The target is a bacterial polymerase beta nucleotidyltransferase domain-containing protein.

Target sequence (residues written without a prefix): MISKKQALIRLQGFKETNGSKYGIVSLGVFGSLARNQASENSDVDVVVETLNVDAFQMVHLKDELKNLLNTEIDIVRKRPTMNPFLKKRIEQDAVYV

Starting antibody Fv (heavy chain H:, light chain L:, each numbered sequentially): VH: EVQLLESGPELVRLGASVKVSCKASGYTFTDYIMYWVKQSHGKSLEWIGYIYPKTGVDSYNQKFKGKATLTVDKSSSTAFMHLNSLTSEDSAVYYCARYDSDVVTDTVKGYWGQGTSVTVSS VL: DIVMTQAAPSVPVTPGESVSISCRSSKSLVDYGGVIHLYWFLQRPGQSPQLLIYRASNRASGVPDRFSGSGSGTAFTLRISKVEAEDVGVYYCMQLEELPVTFGGGTKLDVK

In silico complex, binder last:
Amino acid sequence: MISKKQALIRLQGFKETNGSKYGIVSLGVFGSLARNQASENSDVDVVVETLNVDAFQMVHLKDELKNLLNTEIDIVRKRPTMNPFLKKRIEQDAVYV
Amino acid sequence: EVQLLESGPELVRLGASVKVSCKASGYTFTDYIMYWVKQSHGKSLEWIGYIYPKTGVDSYNQKFKGKATLTVDKSSSTAFMHLNSLTSEDSAVYYCARYDSDVVTDTVKGYWGQGTSVTVSS
Amino acid sequence: DIVMTQAAPSVPVTPGESVSISCRSSKSLVDYGGVIHLYWFLQRPGQSPQLLIYRASNRASGVPDRFSGSGSGTAFTLRISKVEAEDVGVYYCMQLEELPVTFGGGTKLDVK
């Protein structure tokens, strides 16, 4: 299981080297890992804000982050129309790189 | 207008190689990932992989690793797919495709080439 | 890999009738943010595929409003009301929840 600190370090490196490819404005973790409550089988919850990109690039970003963190991930793109409860949770929990 | 123009039909022998081209126009070629899709006669579509023209970074469906190689020529705005060691199972129509989305409106548009028929003969 | 299943390989229809085409996935296509990664394509005879519906229910640009998509989780439906002769072709569902990208086997709409 990857630690919060290790995840943030790897995400920082990813954003620096691959951010322009995916139009990344912000990248962070939220949920149980961000709260230091992840279990062995937890997915890592990742939040991203992007510029205009190919809609299919999100599945490729998810795959690269899965390999980067060596674990299953849930990826959420910030959207004006996103679920307000999820938006609030991200605002409360997220740790950005 | 966005256009993807693929190369013409190919009739090739077992064990040979073929290179399919996809010439892009009407947009900035290097800004968008190019996808490749296979359609065998009477069968569904299979995703082959993609290439990002700006960097040349590619990724493949595991089924096509070792079979397909994706490259680009930025100066001619052309993507290429090379198929090696052809068998009858490689006989298919091959498409290049590109998608974009508008972050503000959250809409999606798709653009496909016309398809390149590859026929592998004994 | 996520398996996409279209149980009906073909559906006959008369112009003016309505039809529904089903698609099922082996895994939920709903991401953590509630976005549904299910897409519908039409391939008319002799043509390349064309995007009809993105994210389960949104019509692509230029697609008539007689096409509608619905469903969530693992079960999805494309509905075509008042079928026209130009609607003949094969309809494919596709998932973008995870790699590799996978397609259903297709459902041929046999008009008349």

Every structure and binding change here is a computational prediction, not a measurement.

Q: Is predicted binding worse or better with H:Y52→T + H:V57→N + L:G33→R?

A: Worse. H:Y52 rests against K21, which H:V57 grazes, while L:G33 brushes V76 and L86. The variant cannot be placed reliably, so its contacts are unknown. Losing the ring or crowding a glycine site could be the cost. The starting design remains the current lead.

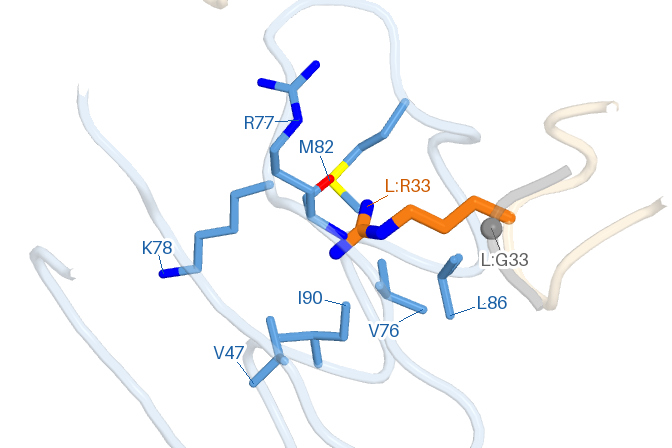
L:G33→R is overlaid on the earlier pose, with the old residue gray, the new one orange and target residues, including V76 and L86, blue. These views use one predicted model apiece and draw its polar contacts as dashes; the discussion ignores those that don't recur across predictions.

Q: Give me a call on L:Y32→W + L:L99→R: keep, cut, or indifferent?

A: Cut; modelled binding worsens. L:Y32 lies against F30, D45, D74, V76 and L86 and hydrogen-bonds to R89, while L:L99 meets V59, H60 and D63. No dependable arrangement emerges afterward. Tryptophan may be too bulky, and arginine may sit poorly beside nonpolar V59.

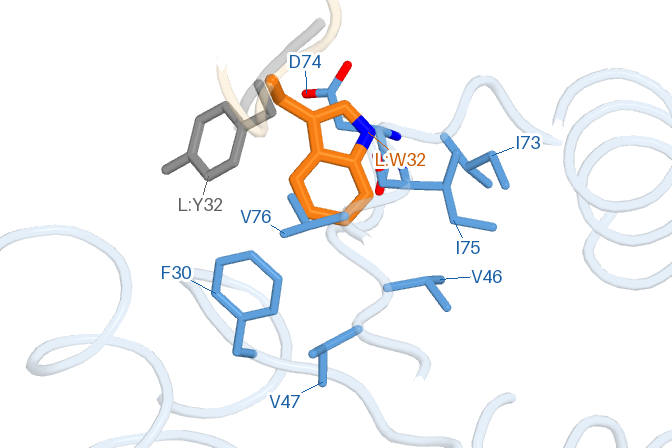
L:Y32→W is overlaid on the earlier pose near F30, D74 and V76.

Q: Does H:T55→N + L:L96→V + L:L99→F leave binding unchanged?

A: No, predicted binding goes up, and this becomes the current lead. H:N55 just reaches K21, where threonine had no steady partner, and L:V96 retains contact with F56. L:F99 gives up V59 and D63 but stays against H60, whose ring may suit an aromatic neighbor. No single substitution can claim the gain.

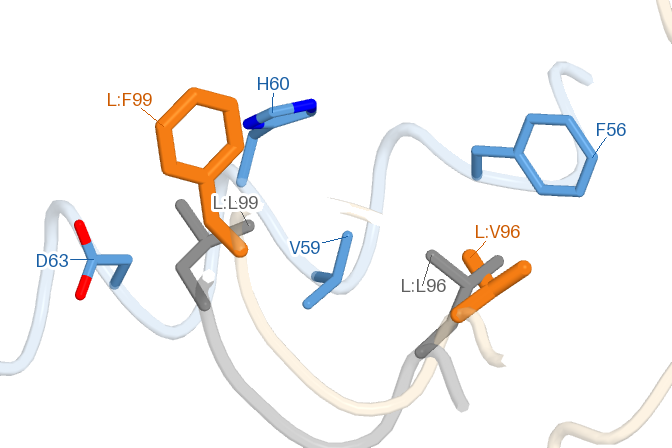
L:L99→F and L:L96→V appear with F56, V59, H60 and D63.

Q: Is binding expected to be worse or better with H:I33→D + L:V96→I?

A: Worse. H:I33 lies against D54 and Q57, and aspartate puts a negative charge beside negative D54. That repulsion probably outweighs any benefit from L:I96 reaching beyond F56 to A55 and V59.

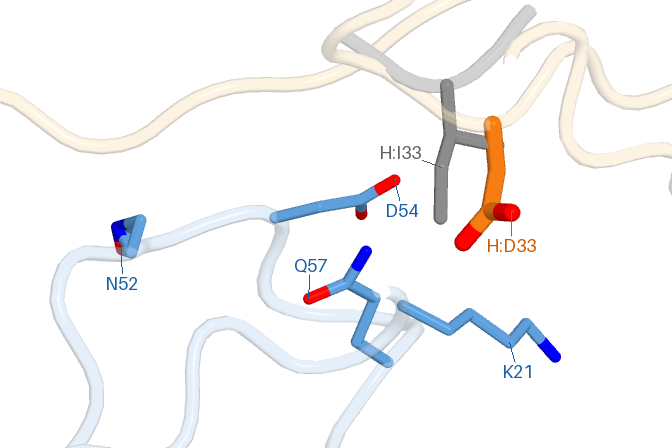
H:I33→D appears with D54 and Q57.

Q: Keep, cut, or indifferent for H:D106→G + L:G33→K + L:E97→P?

A: Cut; computed binding worsens sharply. H:D106 forms salt bridges with R77 and R79 and a hydrogen bond with T81, L:E97 pairs with K62, and L:G33 skims L86. The new placement is uncertain, but removing both acids from their basic partners is a likely cause.

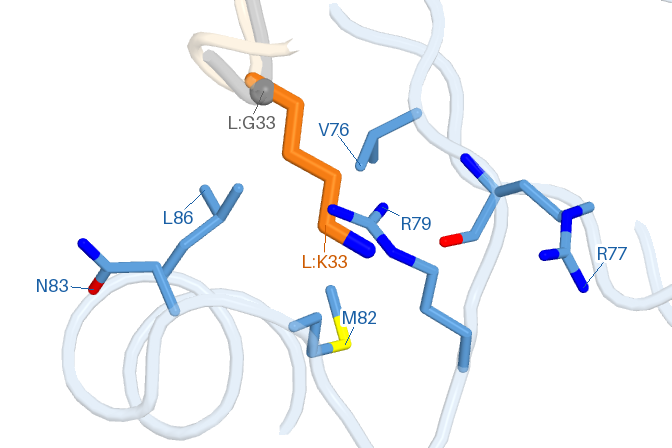
L:G33→K is overlaid on the earlier pose near R77, R79 and L86.

Q: Does H:Y99→L + L:E97→L + L:F99→L leave binding unchanged?

A: No, predicted binding goes down. Leucines replace the H:Y99 ring against F56, the L:E97 charge opposite K62 and the L:F99 ring against H60. Without a trustworthy structure for the variant, any of these losses could be responsible.

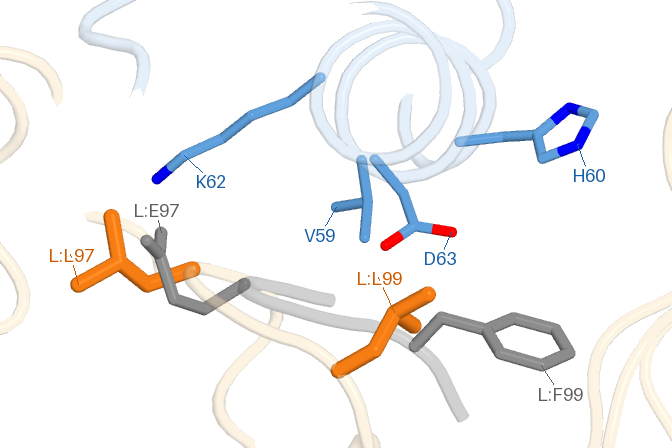
L:F99→L and L:E97→L appear with V59, H60 and K62.

Q: Is modelled binding worse or better with L:V96→Y + L:E98→I + L:F99→L?

A: Much worse. In this light-chain loop, L:V96 meets F56, L:E98 grazes V59 and L:F99 meets H60. The variant finds no clear seat. Tyrosine may be too large beside F56, though an acid and a ring also disappear.

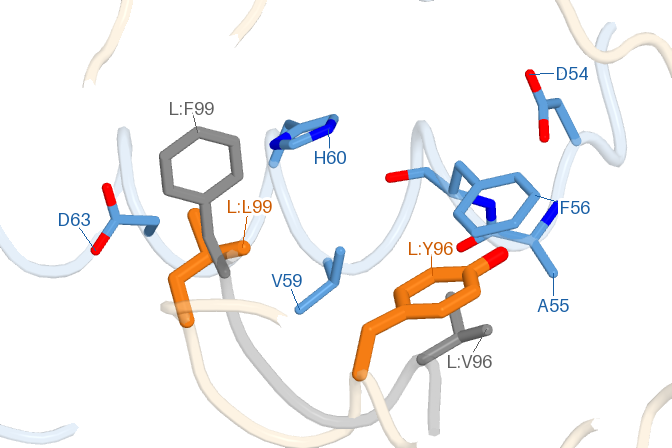
L:V96→Y and L:F99→L appear with F56, V59 and H60.

Q: Your call on H:I33→S + L:V96→L: keep, cut, or indifferent?

A: Keep; predicted binding improves, making this the current lead. Where isoleucine only leaned on D54 and Q57, H:S33 hydrogen-bonds to D54 through backbone and side chain and touches F56. A small hydroxyl plausibly suits that carboxylate. The restored L:L96 also reaches V59 alongside F56.

The binder shifts, bringing H:Y50 to F56 and Q57 and moving H:Y52 from K21 to Q57. Hydrogen bonds from H:Y35 to D54 and from H:S101 to V53 are lost.

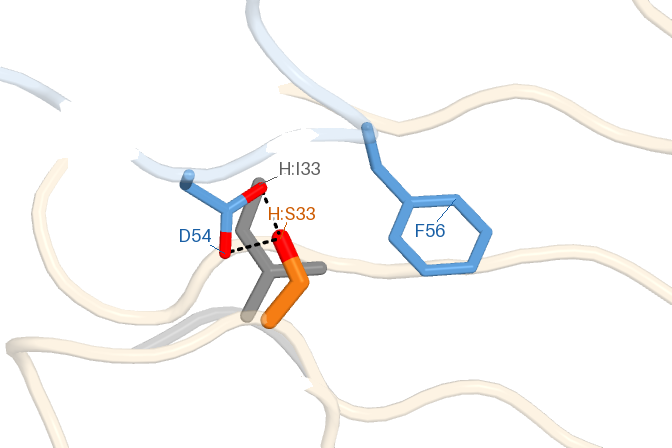
H:I33→S appears with D54 and F56, the old binder overlaid on the new pose.

Q: Does H:Y32→R + H:D58→E + L:F99→L leave binding unchanged?

A: No, computed binding goes down. H:R32 engages D54 more than tyrosine did, and either acid at H:58 only grazes H60. L:L99 holds V59 and H60 but loses the contact phenylalanine now makes with F56, which may explain the decline.

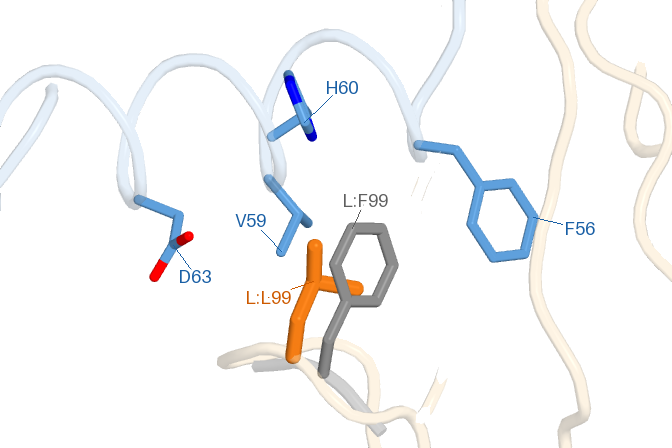
L:F99→L appears with F56, V59 and H60.

Q: Is predicted binding worse or better with H:Y50→R + L:Y32→I?

A: Worse. H:R50 keeps H60 but loses F56 and the hydrogen bond to Q57, and brings positive charge near K21. L:I32 retains F30, D45 and D74 while giving up V76, L86 and R89. Both repulsion and thinner packing may contribute.

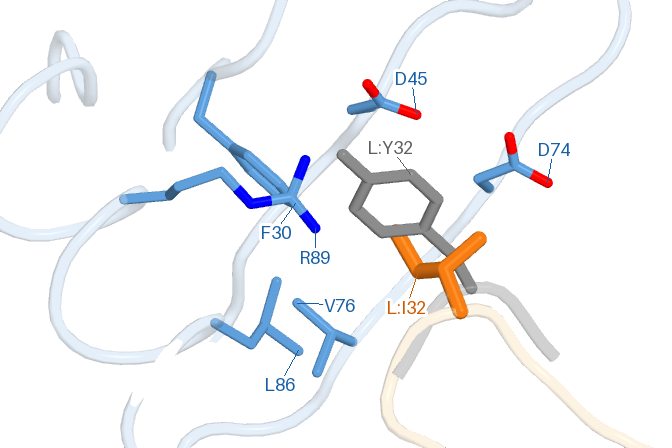
L:Y32→I appears with F30, D74, V76, L86 and R89.

Q: Give me a call on H:Y99→R + L:F99→Y: keep, cut, or indifferent?

A: Cut; modelled binding falls steeply. H:Y99 covers A55 and F56, while L:F99 covers F56, V59 and H60. The new contacts are unresolved, but a charge and an extra hydroxyl could be costly to bury on this largely nonpolar surface.

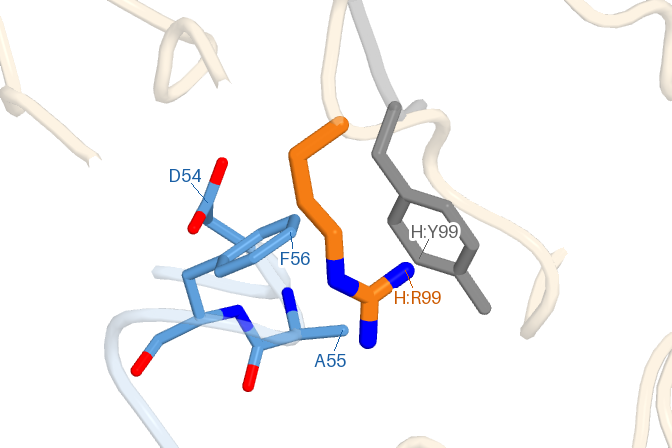
H:Y99→R is overlaid on the earlier pose near D54, A55 and F56.

Q: Does H:S33→M + H:Y35→F + L:V101→M leave binding unchanged?

A: No, predicted binding drops a long way. All three original residues border F56, L:V101 only lightly. No reliable structure results, but methionine cannot replace the serine hydroxyl's bond to D54, and the longer side chains may crowd F56.

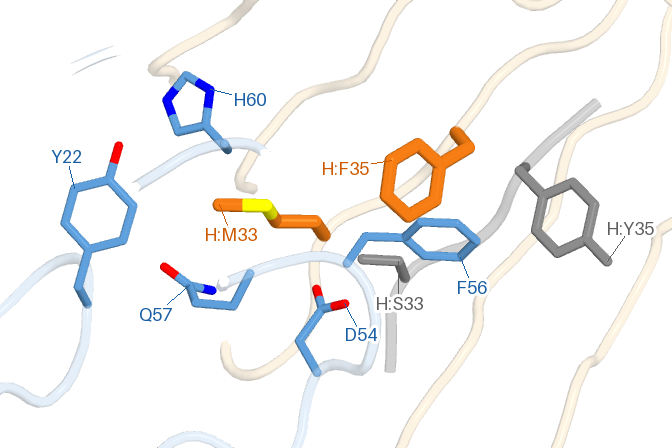
H:S33→M and H:Y35→F appear with D54, F56 and Q57.

Q: Is computed binding worse or better with H:S33→F + H:Y50→V + L:F99→Q?

A: Far worse. Gone are the H:S33 hydroxyl that bonds to D54, the H:Y50 hydroxyl that bonds to Q57 and H60, and the H:Y50 and L:F99 rings against F56. The variant's position is unclear, perhaps because so much of the central interface changes together.

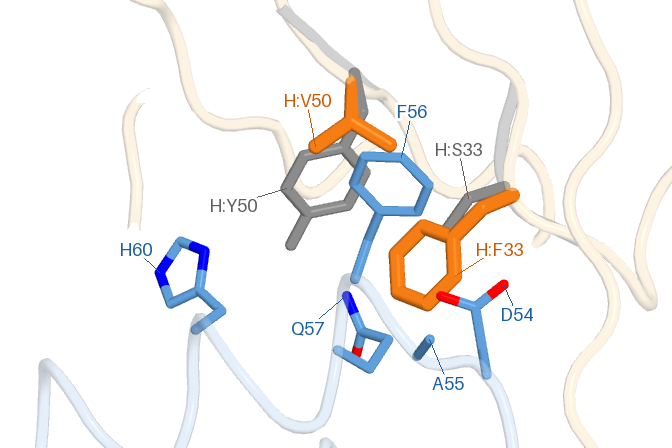
H:S33→F and H:Y50→V are overlaid on the earlier pose near D54, F56 and H60.

Q: Keep, cut, or indifferent for H:Y99→H + L:Y32→V?

A: Keep; predicted binding improves, and this is now the current lead. H:H99 lets go of A55 but keeps a ring against F56. L:V32 loses D45, L86 and R89, retains F30, D74 and V76, and bonds to D74 through its own backbone. L:K27 gains a salt bridge with E72, though it also nears positive K66.

The compact valine may let the loop settle closer. Still, the similar isoleucine was part of a losing round, and neither was tested alone.

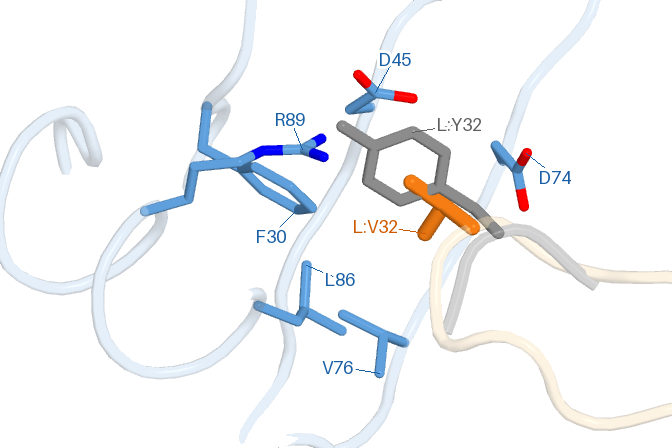
L:Y32→V appears with F30, D74 and V76.

Q: Does H:Y52→N + L:D31→K leave binding unchanged?

A: No, modelled binding goes down sharply. H:Y52 spans N52, D54 and Q57 and hydrogen-bonds to N52. Asparagine bonds to D54 and Q57 but abandons N52, and the bonds from H:Y50 to Q57 and H:D106 to T81 vanish. L:K31 pairs with D43 and presses on D74, which aspartate merely brushed. These new contacts apparently cannot repay the losses.

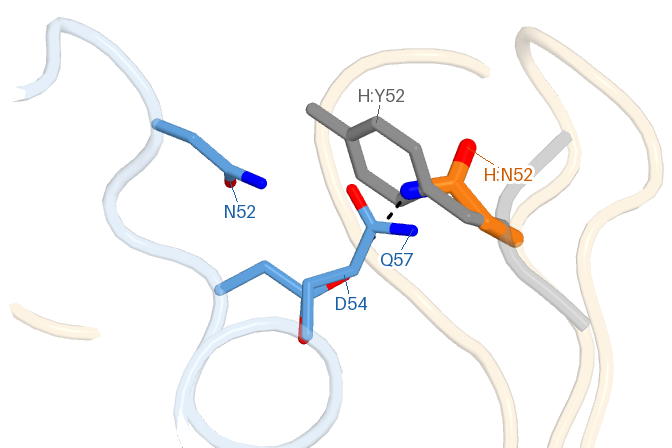
H:Y52→N appears with N52, D54 and Q57.

Q: Is binding expected to be worse or better with L:L96→Y + L:F99→L?

A: Much worse. L:Y96 keeps F56 and V59 and adds a hydrogen bond to the backbone of A55. However, F56 loses contact with L:99, H:W47 and H:Y50. Opening up this aromatic enclosure probably costs more than the new bond returns.

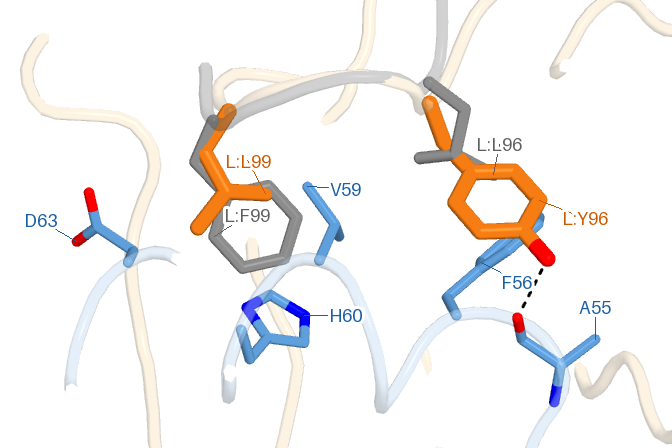
L:L96→Y and L:F99→L appear with A55, F56, V59 and H60.

Q: Your call on H:Y52→E + H:D58→G + H:S101→N: keep, cut, or indifferent?

A: Cut; predicted binding worsens greatly. H:E52 keeps Q57 and bonds to H60, but loses N52 and D54. H:G58 drops a faint contact with H60, while H:N101 turns a glancing touch on V53 into a bond to its backbone. Bonds from H:Y50 to Q57 and H:N55 to K21 also go. The missing tyrosine is again a plausible cause.

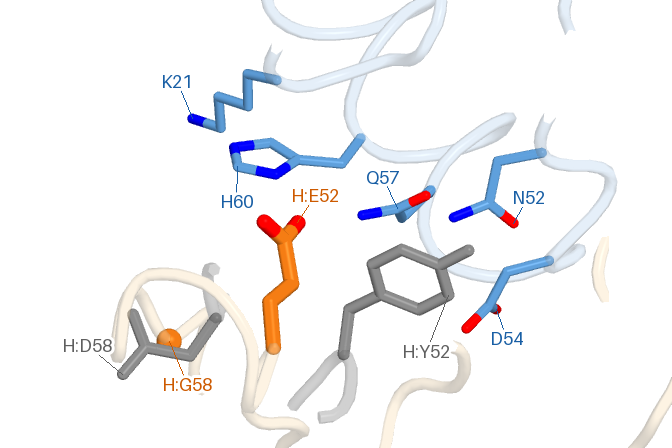
H:Y52→E and H:D58→G appear with K21, N52, D54, Q57 and H60.

The best design overall comes from round 14 and is predicted to bind far better than the start. It carries H:I33→S + H:T55→N + H:Y99→H + L:Y32→V + L:L99→F.

Final sequence: VH: EVQLLESGPELVRLGASVKVSCKASGYTFTDYSMYWVKQSHGKSLEWIGYIYPKNGVDSYNQKFKGKATLTVDKSSSTAFMHLNSLTSEDSAVYYCARHDSDVVTDTVKGYWGQGTSVTVSS VL: DIVMTQAAPSVPVTPGESVSISCRSSKSLVDVGGVIHLYWFLQRPGQSPQLLIYRASNRASGVPDRFSGSGSGTAFTLRISKVEAEDVGVYYCMQLEEFPVTFGGGTKLDVK

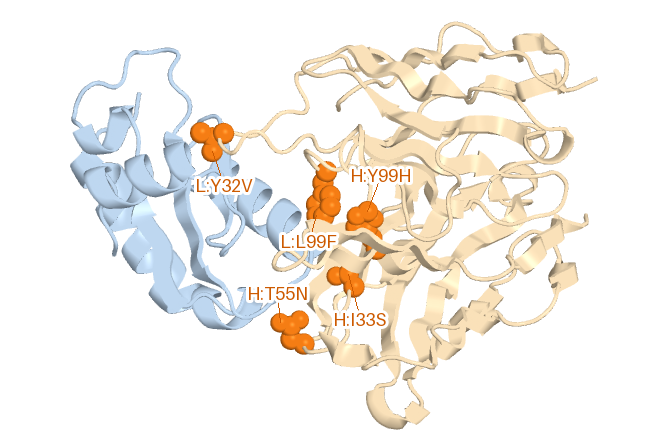
The whole final complex shows the target in pale blue and the binder in pale orange, with side chains that differ from the start as orange spheres.

So what does this target want? Since substitutions always come in groups, each preference is an inference. The predictions favor enclosing F56 with rings at H:35, H:47, H:50, H:99 and L:99, with a medium aliphatic residue at L:96. Around that core they favor a small hydrogen-bond donor at H:33 for D54, and tyrosines at H:50 and H:52 to cover N52, Q57 and H60. Farther out, they favor a compact nonpolar residue at L:32 against F30 and V76, and acids at H:106 and L:97 facing R79 and K62.

They disfavor like charges beside D54 or K21, bulky residues at H:33 or L:96, long basic side chains at L:33, and trading the rings at H:50, H:52 or L:99 for smaller or charged groups, even when new hydrogen bonds appear.